Scientist: A loop leucine of ribosome-binding factor A, from the Terrabacteria group, sits against two helices of a 69-residue minibinder.

The target sequence is: MPKYKIKRIASDIERYLCDIIINEANDEILKSITITGCDLTNDLSYCKVYFTSLLEMDKKSLEKELNEAAPFLRGKLSKMIEIRHTPELKFIYDESISYGEKIENIIENLNREG

The starting design is: NPISREKKVALYTQQMLMAQMLAKDHGIPELFTDEMKEELLALVPDMSDEEFRALMRKMKETLNEGMNQ

What surrounds that leucine?

Colleague: Every structure and outcome here is computed, and none is measured. The leucine is the target's L54. The binder's first helix runs along target strand residues T34 to T36 and helical residues E14, C18, I22 and K31. Its third helix meets the L54 loop and, along with the second, the target's C-terminal region.

Scientist: Is M56W+K60Q predicted to help or harm binding?

Colleague: To harm it. In the binder's third helix, M56 grazes target I97, while K60 hydrogen-bonds to the backbone of target S53 and rests on L54. The variant has no reliable placement. Added bulk or the lost lysine could be responsible.

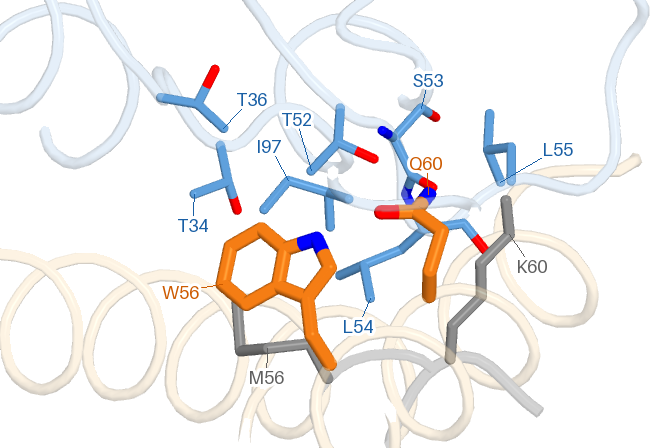
M56W+K60Q overlaid on the earlier pose near target S53, L54 and I97, with old side chains gray, new ones orange and target residues blue. These views use one predicted model apiece and draw its polar contacts as dashes; the text follows the consensus of the predictions, so the two can differ.

Scientist: I'm curious whether A54K+M67F leaves the target more firmly bound than the working design does.

Colleague: No, less firmly, by prediction. Binder A54 sits against target I103, and M67 brushes target L55. Both replacements are larger and may crowd the third helix, but the variant's position is too uncertain to tell.

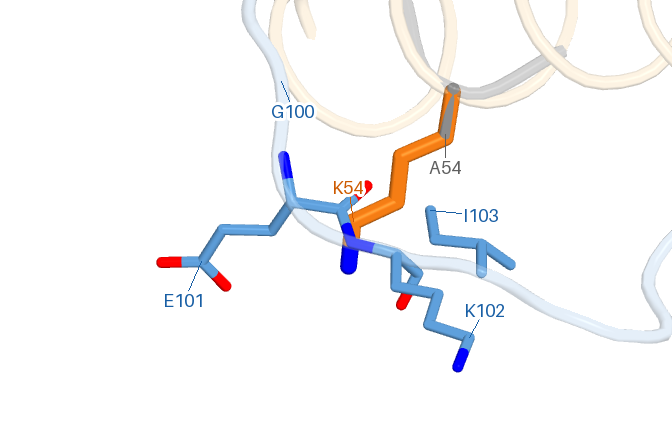
A54K overlaid on the earlier pose beside target G100 to I103.

Scientist: Would D25Q+E51D bind weaker or stronger?

Colleague: Weaker, most likely, in the model. Binder D25, in the first helix, forms a salt bridge with target K31, which neutral glutamine cannot keep. E51, in the third, lies on target I103, and aspartate has less reach. No dependable complex emerges to separate the two.

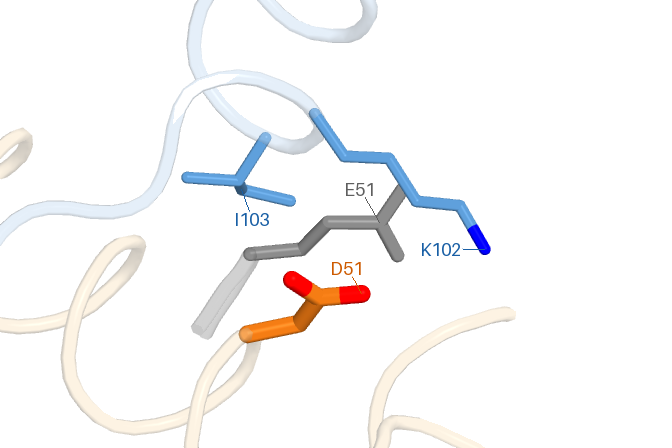
E51D beside target K102 and I103.

Scientist: Classify the predicted effect of L40F+K60W on affinity: enhancing, neutral or detrimental?

Colleague: Detrimental. Binder L40, in the second helix, touches target L110. Tryptophan at 60 lacks lysine's flexible reach toward the backbone of target S53. Either ring may fit poorly, and the docking becomes uncertain.

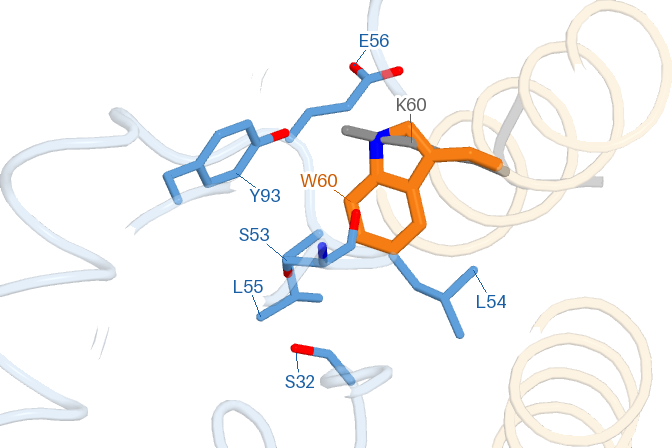
K60W overlaid on the earlier pose near target S53 to E56 and Y93.

Scientist: Tell me plainly, does A10R+L11I help or harm predicted binding?

Colleague: It helps greatly, and becomes the working design. In the first helix, A10 has no lasting contact, whereas R10 lies along target E14, forms a salt bridge with it and hydrogen-bonds to the backbone of I35. I11 rests on target T36, as leucine does. Binder Q14 also gains packing on target I22 and a backbone hydrogen bond to I33, and binder Q15 reaches target T34. Arginine's length and charge suit an acid beside a strand edge, though the replacements aren't tested apart.

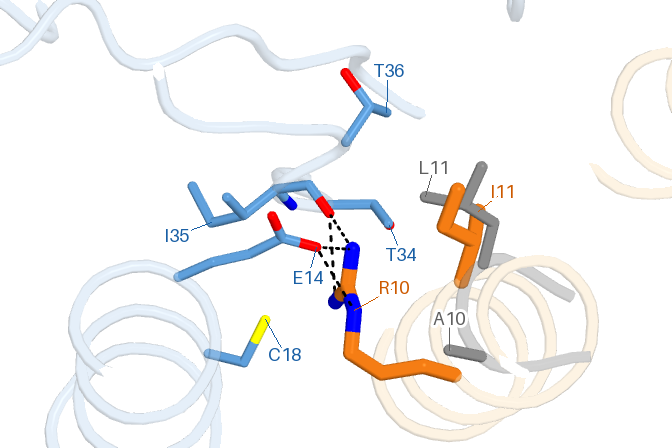
A10R+L11I near target E14, C18 and T34 to T36.

Scientist: Is Q15I+R53Y expected to hold the target more firmly?

Colleague: No, far less firmly. Binder Q15 lies between target T34 and L54, and R53, in the third helix, hydrogen-bonds to the backbone of target S96. Branched isoleucine may fit badly, or tyrosine may miss that bond. Without a trustworthy pose, both remain guesses.

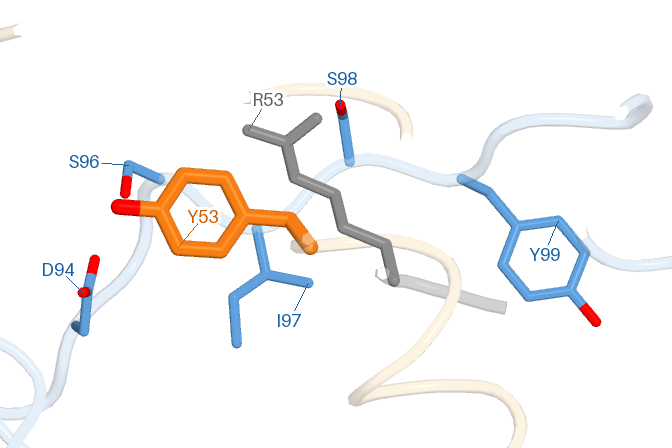
R53Y near target D94 and S96 to Y99.

Scientist: Would M16F+A54E bind weaker than the working design, or stronger?

Colleague: Stronger, the prediction says, so both carry forward. Binder position 16, in the first helix, has no stable target contact before or after. A54 by now only skims target I107, and glutamate makes no lasting contact. The contacts don't explain this gain.

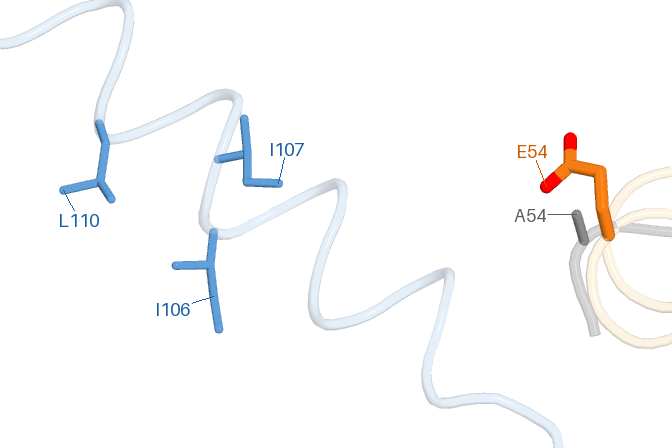
A54E with target I106, I107 and L110.

Scientist: Is L17F+L63P modelled as enhancing, neutral or detrimental?

Colleague: Strongly detrimental, with no settled binding position. Binder L17 just reaches target I22, and L63 presses on target L54. Proline lacks the backbone NH that a helix needs, so it may distort the third helix, though phenylalanine could contribute.

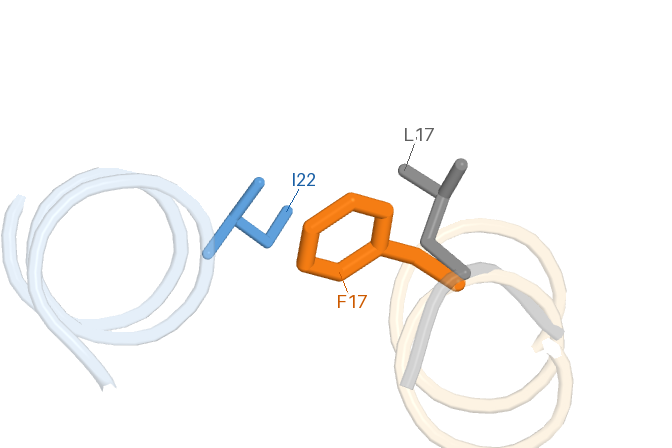
L17F overlaid on the earlier pose beside target I22.

Scientist: Does A19K+N64D help or harm in the model?

Colleague: It harms badly. Binder A19 grazes target L54, while N64 hydrogen-bonds to that leucine's backbone and lies against target E56. Lysine may crowd the loop, and aspartate would put like charges together. The variant can't be placed well enough to check.

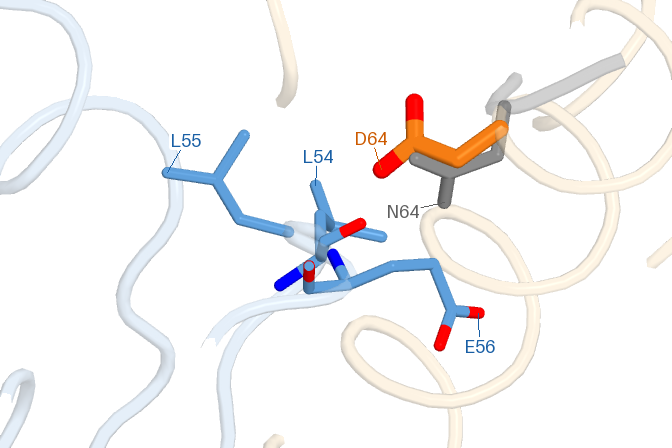
N64D overlaid on the earlier pose by target L54, L55 and E56.

Scientist: I'd appreciate your insight on whether A19D+D25S grips more firmly.

Colleague: No, the predicted grip is much looser. Serine gives up the binder's salt bridge to target K31, and aspartate puts charge near the hydrophobic target L54. Again no clear pose results. Both variants that remove D25 lose ground, but each carries another replacement.

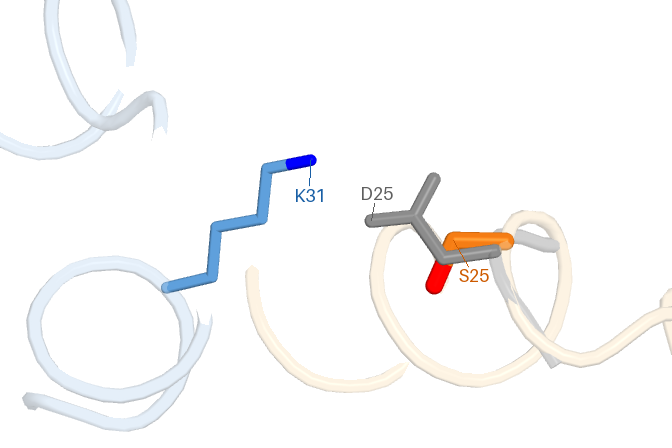
D25S overlaid on the earlier pose beside target K31.

Scientist: Weaker or stronger with L17K+L22M?

Colleague: Much weaker, as computed. In the first helix, L22 nestles among target E28, K31, S32 and L54, whereas methionine keeps only S32 and L54. K17 leans on target I22 more than leucine does, but binder Q14 loses its packing there. Leucine's branched shape may fill the space at 22 better.

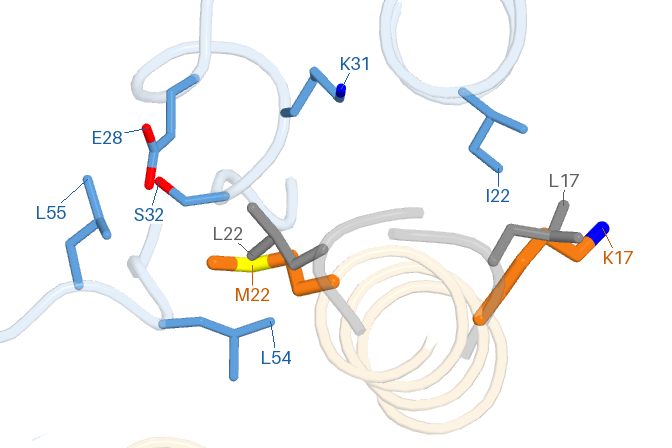
L17K+L22M near target I22, E28, K31, S32 and L54.

Scientist: How would you classify the predicted effect of L22K+K60E?

Colleague: Severely detrimental, and no convincing complex forms. Lysine at binder 22 would bring positive charge near target K31. Glutamate at 60 cannot donate lysine's hydrogen bond to the backbone of target S53, and may repel target E56, which K60 now touches. Either could matter.

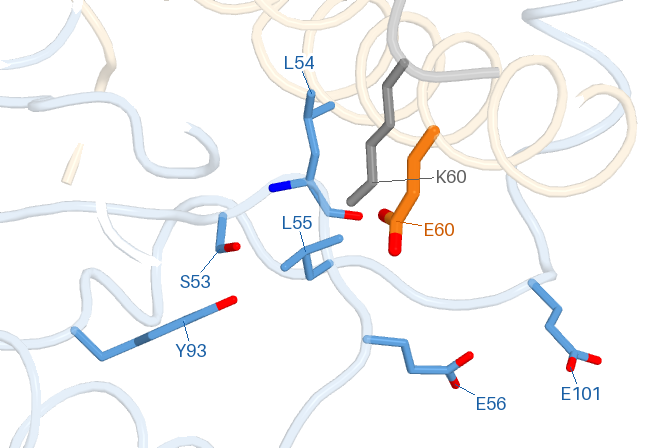
K60E near target S53 to E56, Y93 and E101.

Scientist: Should L17K+K37Y help or harm, going by the prediction?

Colleague: Harm, by a wide margin. Binder 17 skims target I22 either way, and 37, in the second helix, stays off the target. Yet binder Q14 loses its hydrogen bond to target I33, and Q15 leaves target T34. Both L17K variants disturb Q14, so I suspect that lysine unsettles the first helix.

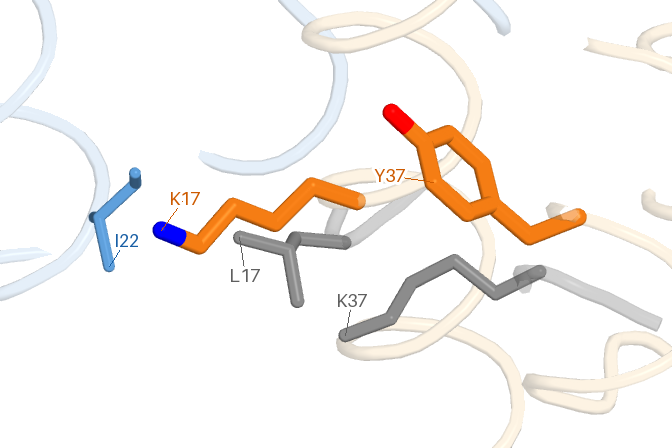
L17K+K37Y with target I22.

Scientist: Does H26N+R53F leave the target bound more firmly?

Colleague: No, less firmly, according to the model. Binder H26, in the first helix, lightly touches target E28, and asparagine loses that. F53 trades arginine's hydrogen bond to the backbone of target S96 for packing on I97. Binder R10 also gains contact with target R15. The new packing apparently doesn't repay the polar losses.

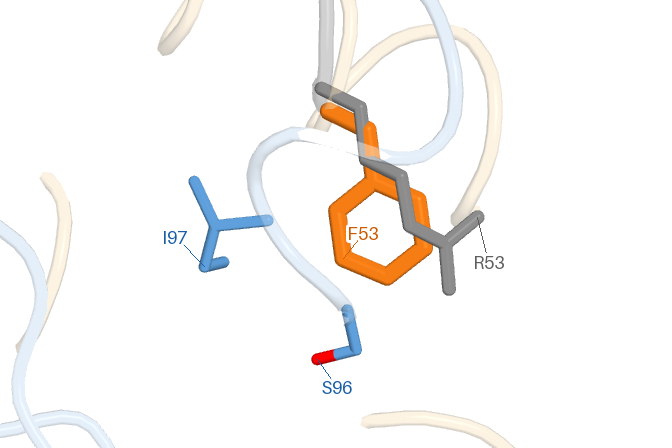
R53F beside target S96 and I97.

Scientist: Would L43E+L63I come out weaker or stronger?

Colleague: Stronger, most likely, and this prediction makes it the working design. Binder L43, in the second helix, no longer contacts the target steadily, and neither does glutamate. I63 covers target L54, as leucine does. Glutamate may suit solvent better, or isoleucine may fit more closely, but the contacts show no cause.

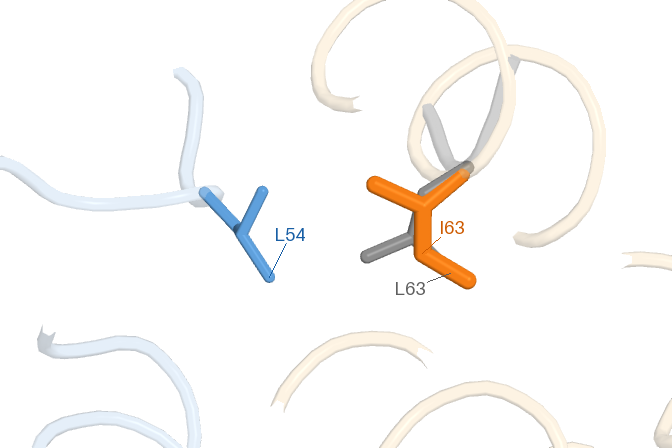
L63I beside target L54.

Scientist: Enhancing, neutral or detrimental for I3V+E54A?

Colleague: Neutral in the prediction, so the working design stays. Binder I3, in the opening loop, brushes target I97, and valine loses that touch. Position 54 stays clear of the target with either residue. This hints that glutamate there matters little to the earlier gain.

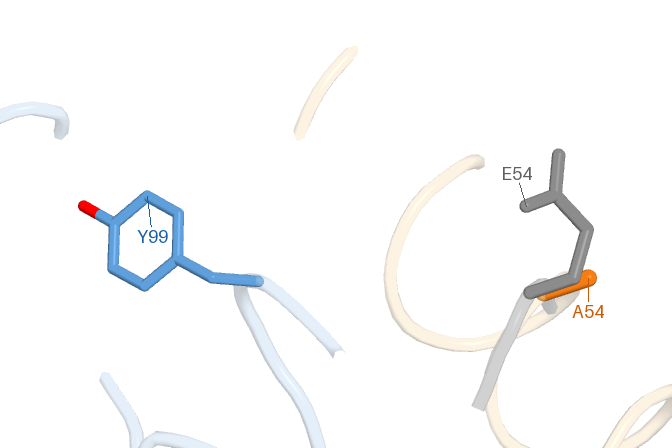
E54A with target Y99.

Scientist: Plainly, is I11F+Q14K predicted to help or harm?

Colleague: To harm a great deal, leaving the pose unresolved. Binder Q14 fits against target C18, I22 and T34 while hydrogen-bonding to the backbone of I33 and I35. Its amide can both donate and accept hydrogen bonds, whereas lysine only donates. Phenylalanine at 11 may also be too large beside target T36.

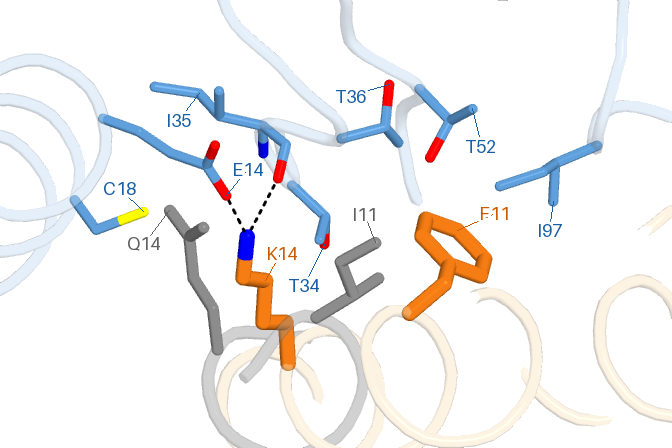
I11F+Q14K near target E14, C18 and T34 to T36.

Scientist: I'm curious whether R10N+N64V binds more firmly.

Colleague: No, much less firmly, as modelled. N10 loses arginine's hold on target E14 and I35. V64 still touches target E56 but cannot hydrogen-bond through its side chain to L54. Binder Q14 also slips from target I22 and I33, and L22 from target K31. Some of these losses reverse the gains seen with A10R+L11I, which suggests that arginine helps seat the helix.

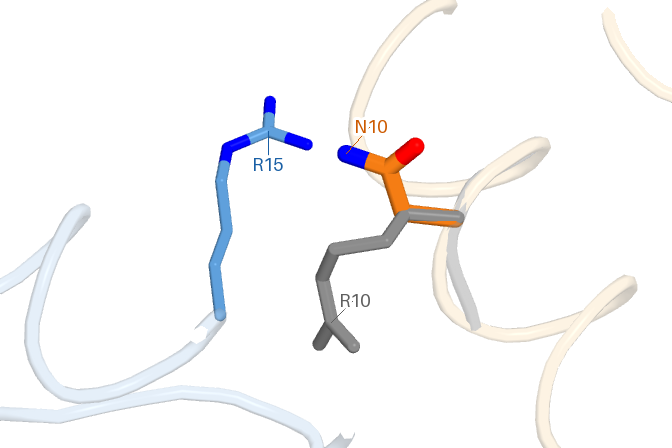
R10N near target R15, with the old binder overlaid on the new pose.

Scientist: Would L22A+K60Y bind weaker or stronger?

Colleague: Far weaker, by prediction, with no credible placement. Alanine is too small to span target E28, K31, S32 and L54 as leucine does. Tyrosine removes the lysine that bonds to the backbone of target S53. Every variant altering binder 22 or 60 fares worse, though none changes either alone.

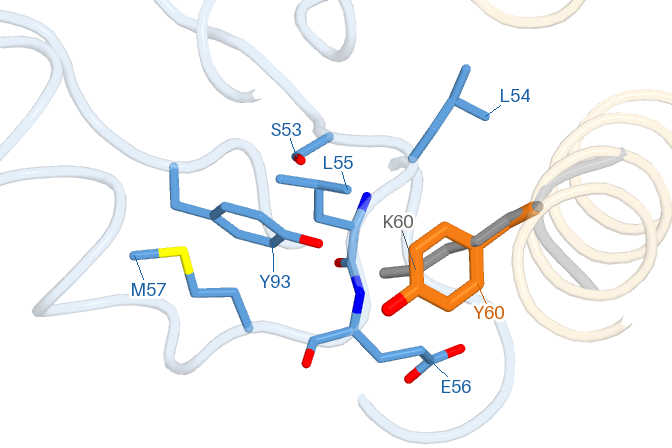
K60Y overlaid on the earlier pose near target S53 to M57 and Y93.

Scientist: Which design is best overall?

Colleague: The one carrying A10R+L11I+M16F+L43E+A54E+L63I. It is predicted to bind far better than the start, with a confidently modelled interface.

Its sequence is: NPISREKKVRIYTQQFLMAQMLAKDHGIPELFTDEMKEELLAEVPDMSDEEFRELMRKMKETINEGMNQ

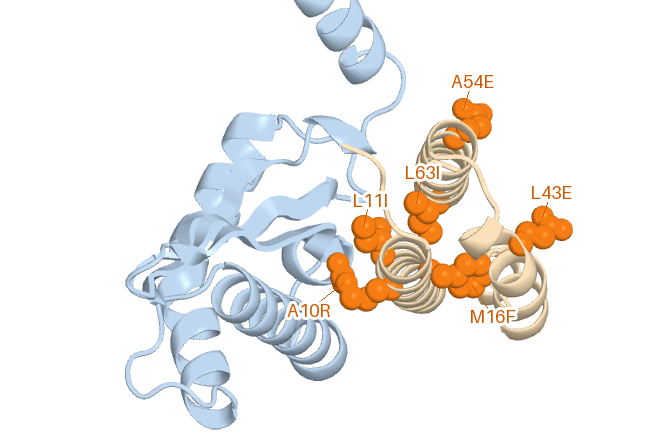
The whole final complex, with the target pale blue, the binder pale orange and side chains that differ from the start as orange spheres.

Scientist: So what does this target want from a binder?

Colleague: The predictions favor a first helix that meets the target's strand edge with polar side chains: arginine at binder 10 for target E14 and I35, and glutamine at 14 for the backbone of I33 and I35. Binder I11 and Q15 pack alongside, M18 covers target I21 and I22, and an acid at 25 pairs with target K31.

Around target L54, they favor aliphatic packing from leucine at binder 22 and isoleucine at 63, with lysine at 60 and asparagine at 64 bonding to the target backbone. Arginine at 53 does likewise at target S96.

They disfavor aromatics at binder 53 or 60, lysine at 14 or 17, charge at 19, proline at 63, and losing the leucine at 22. Because the replacements come in pairs, each of these preferences is an inference.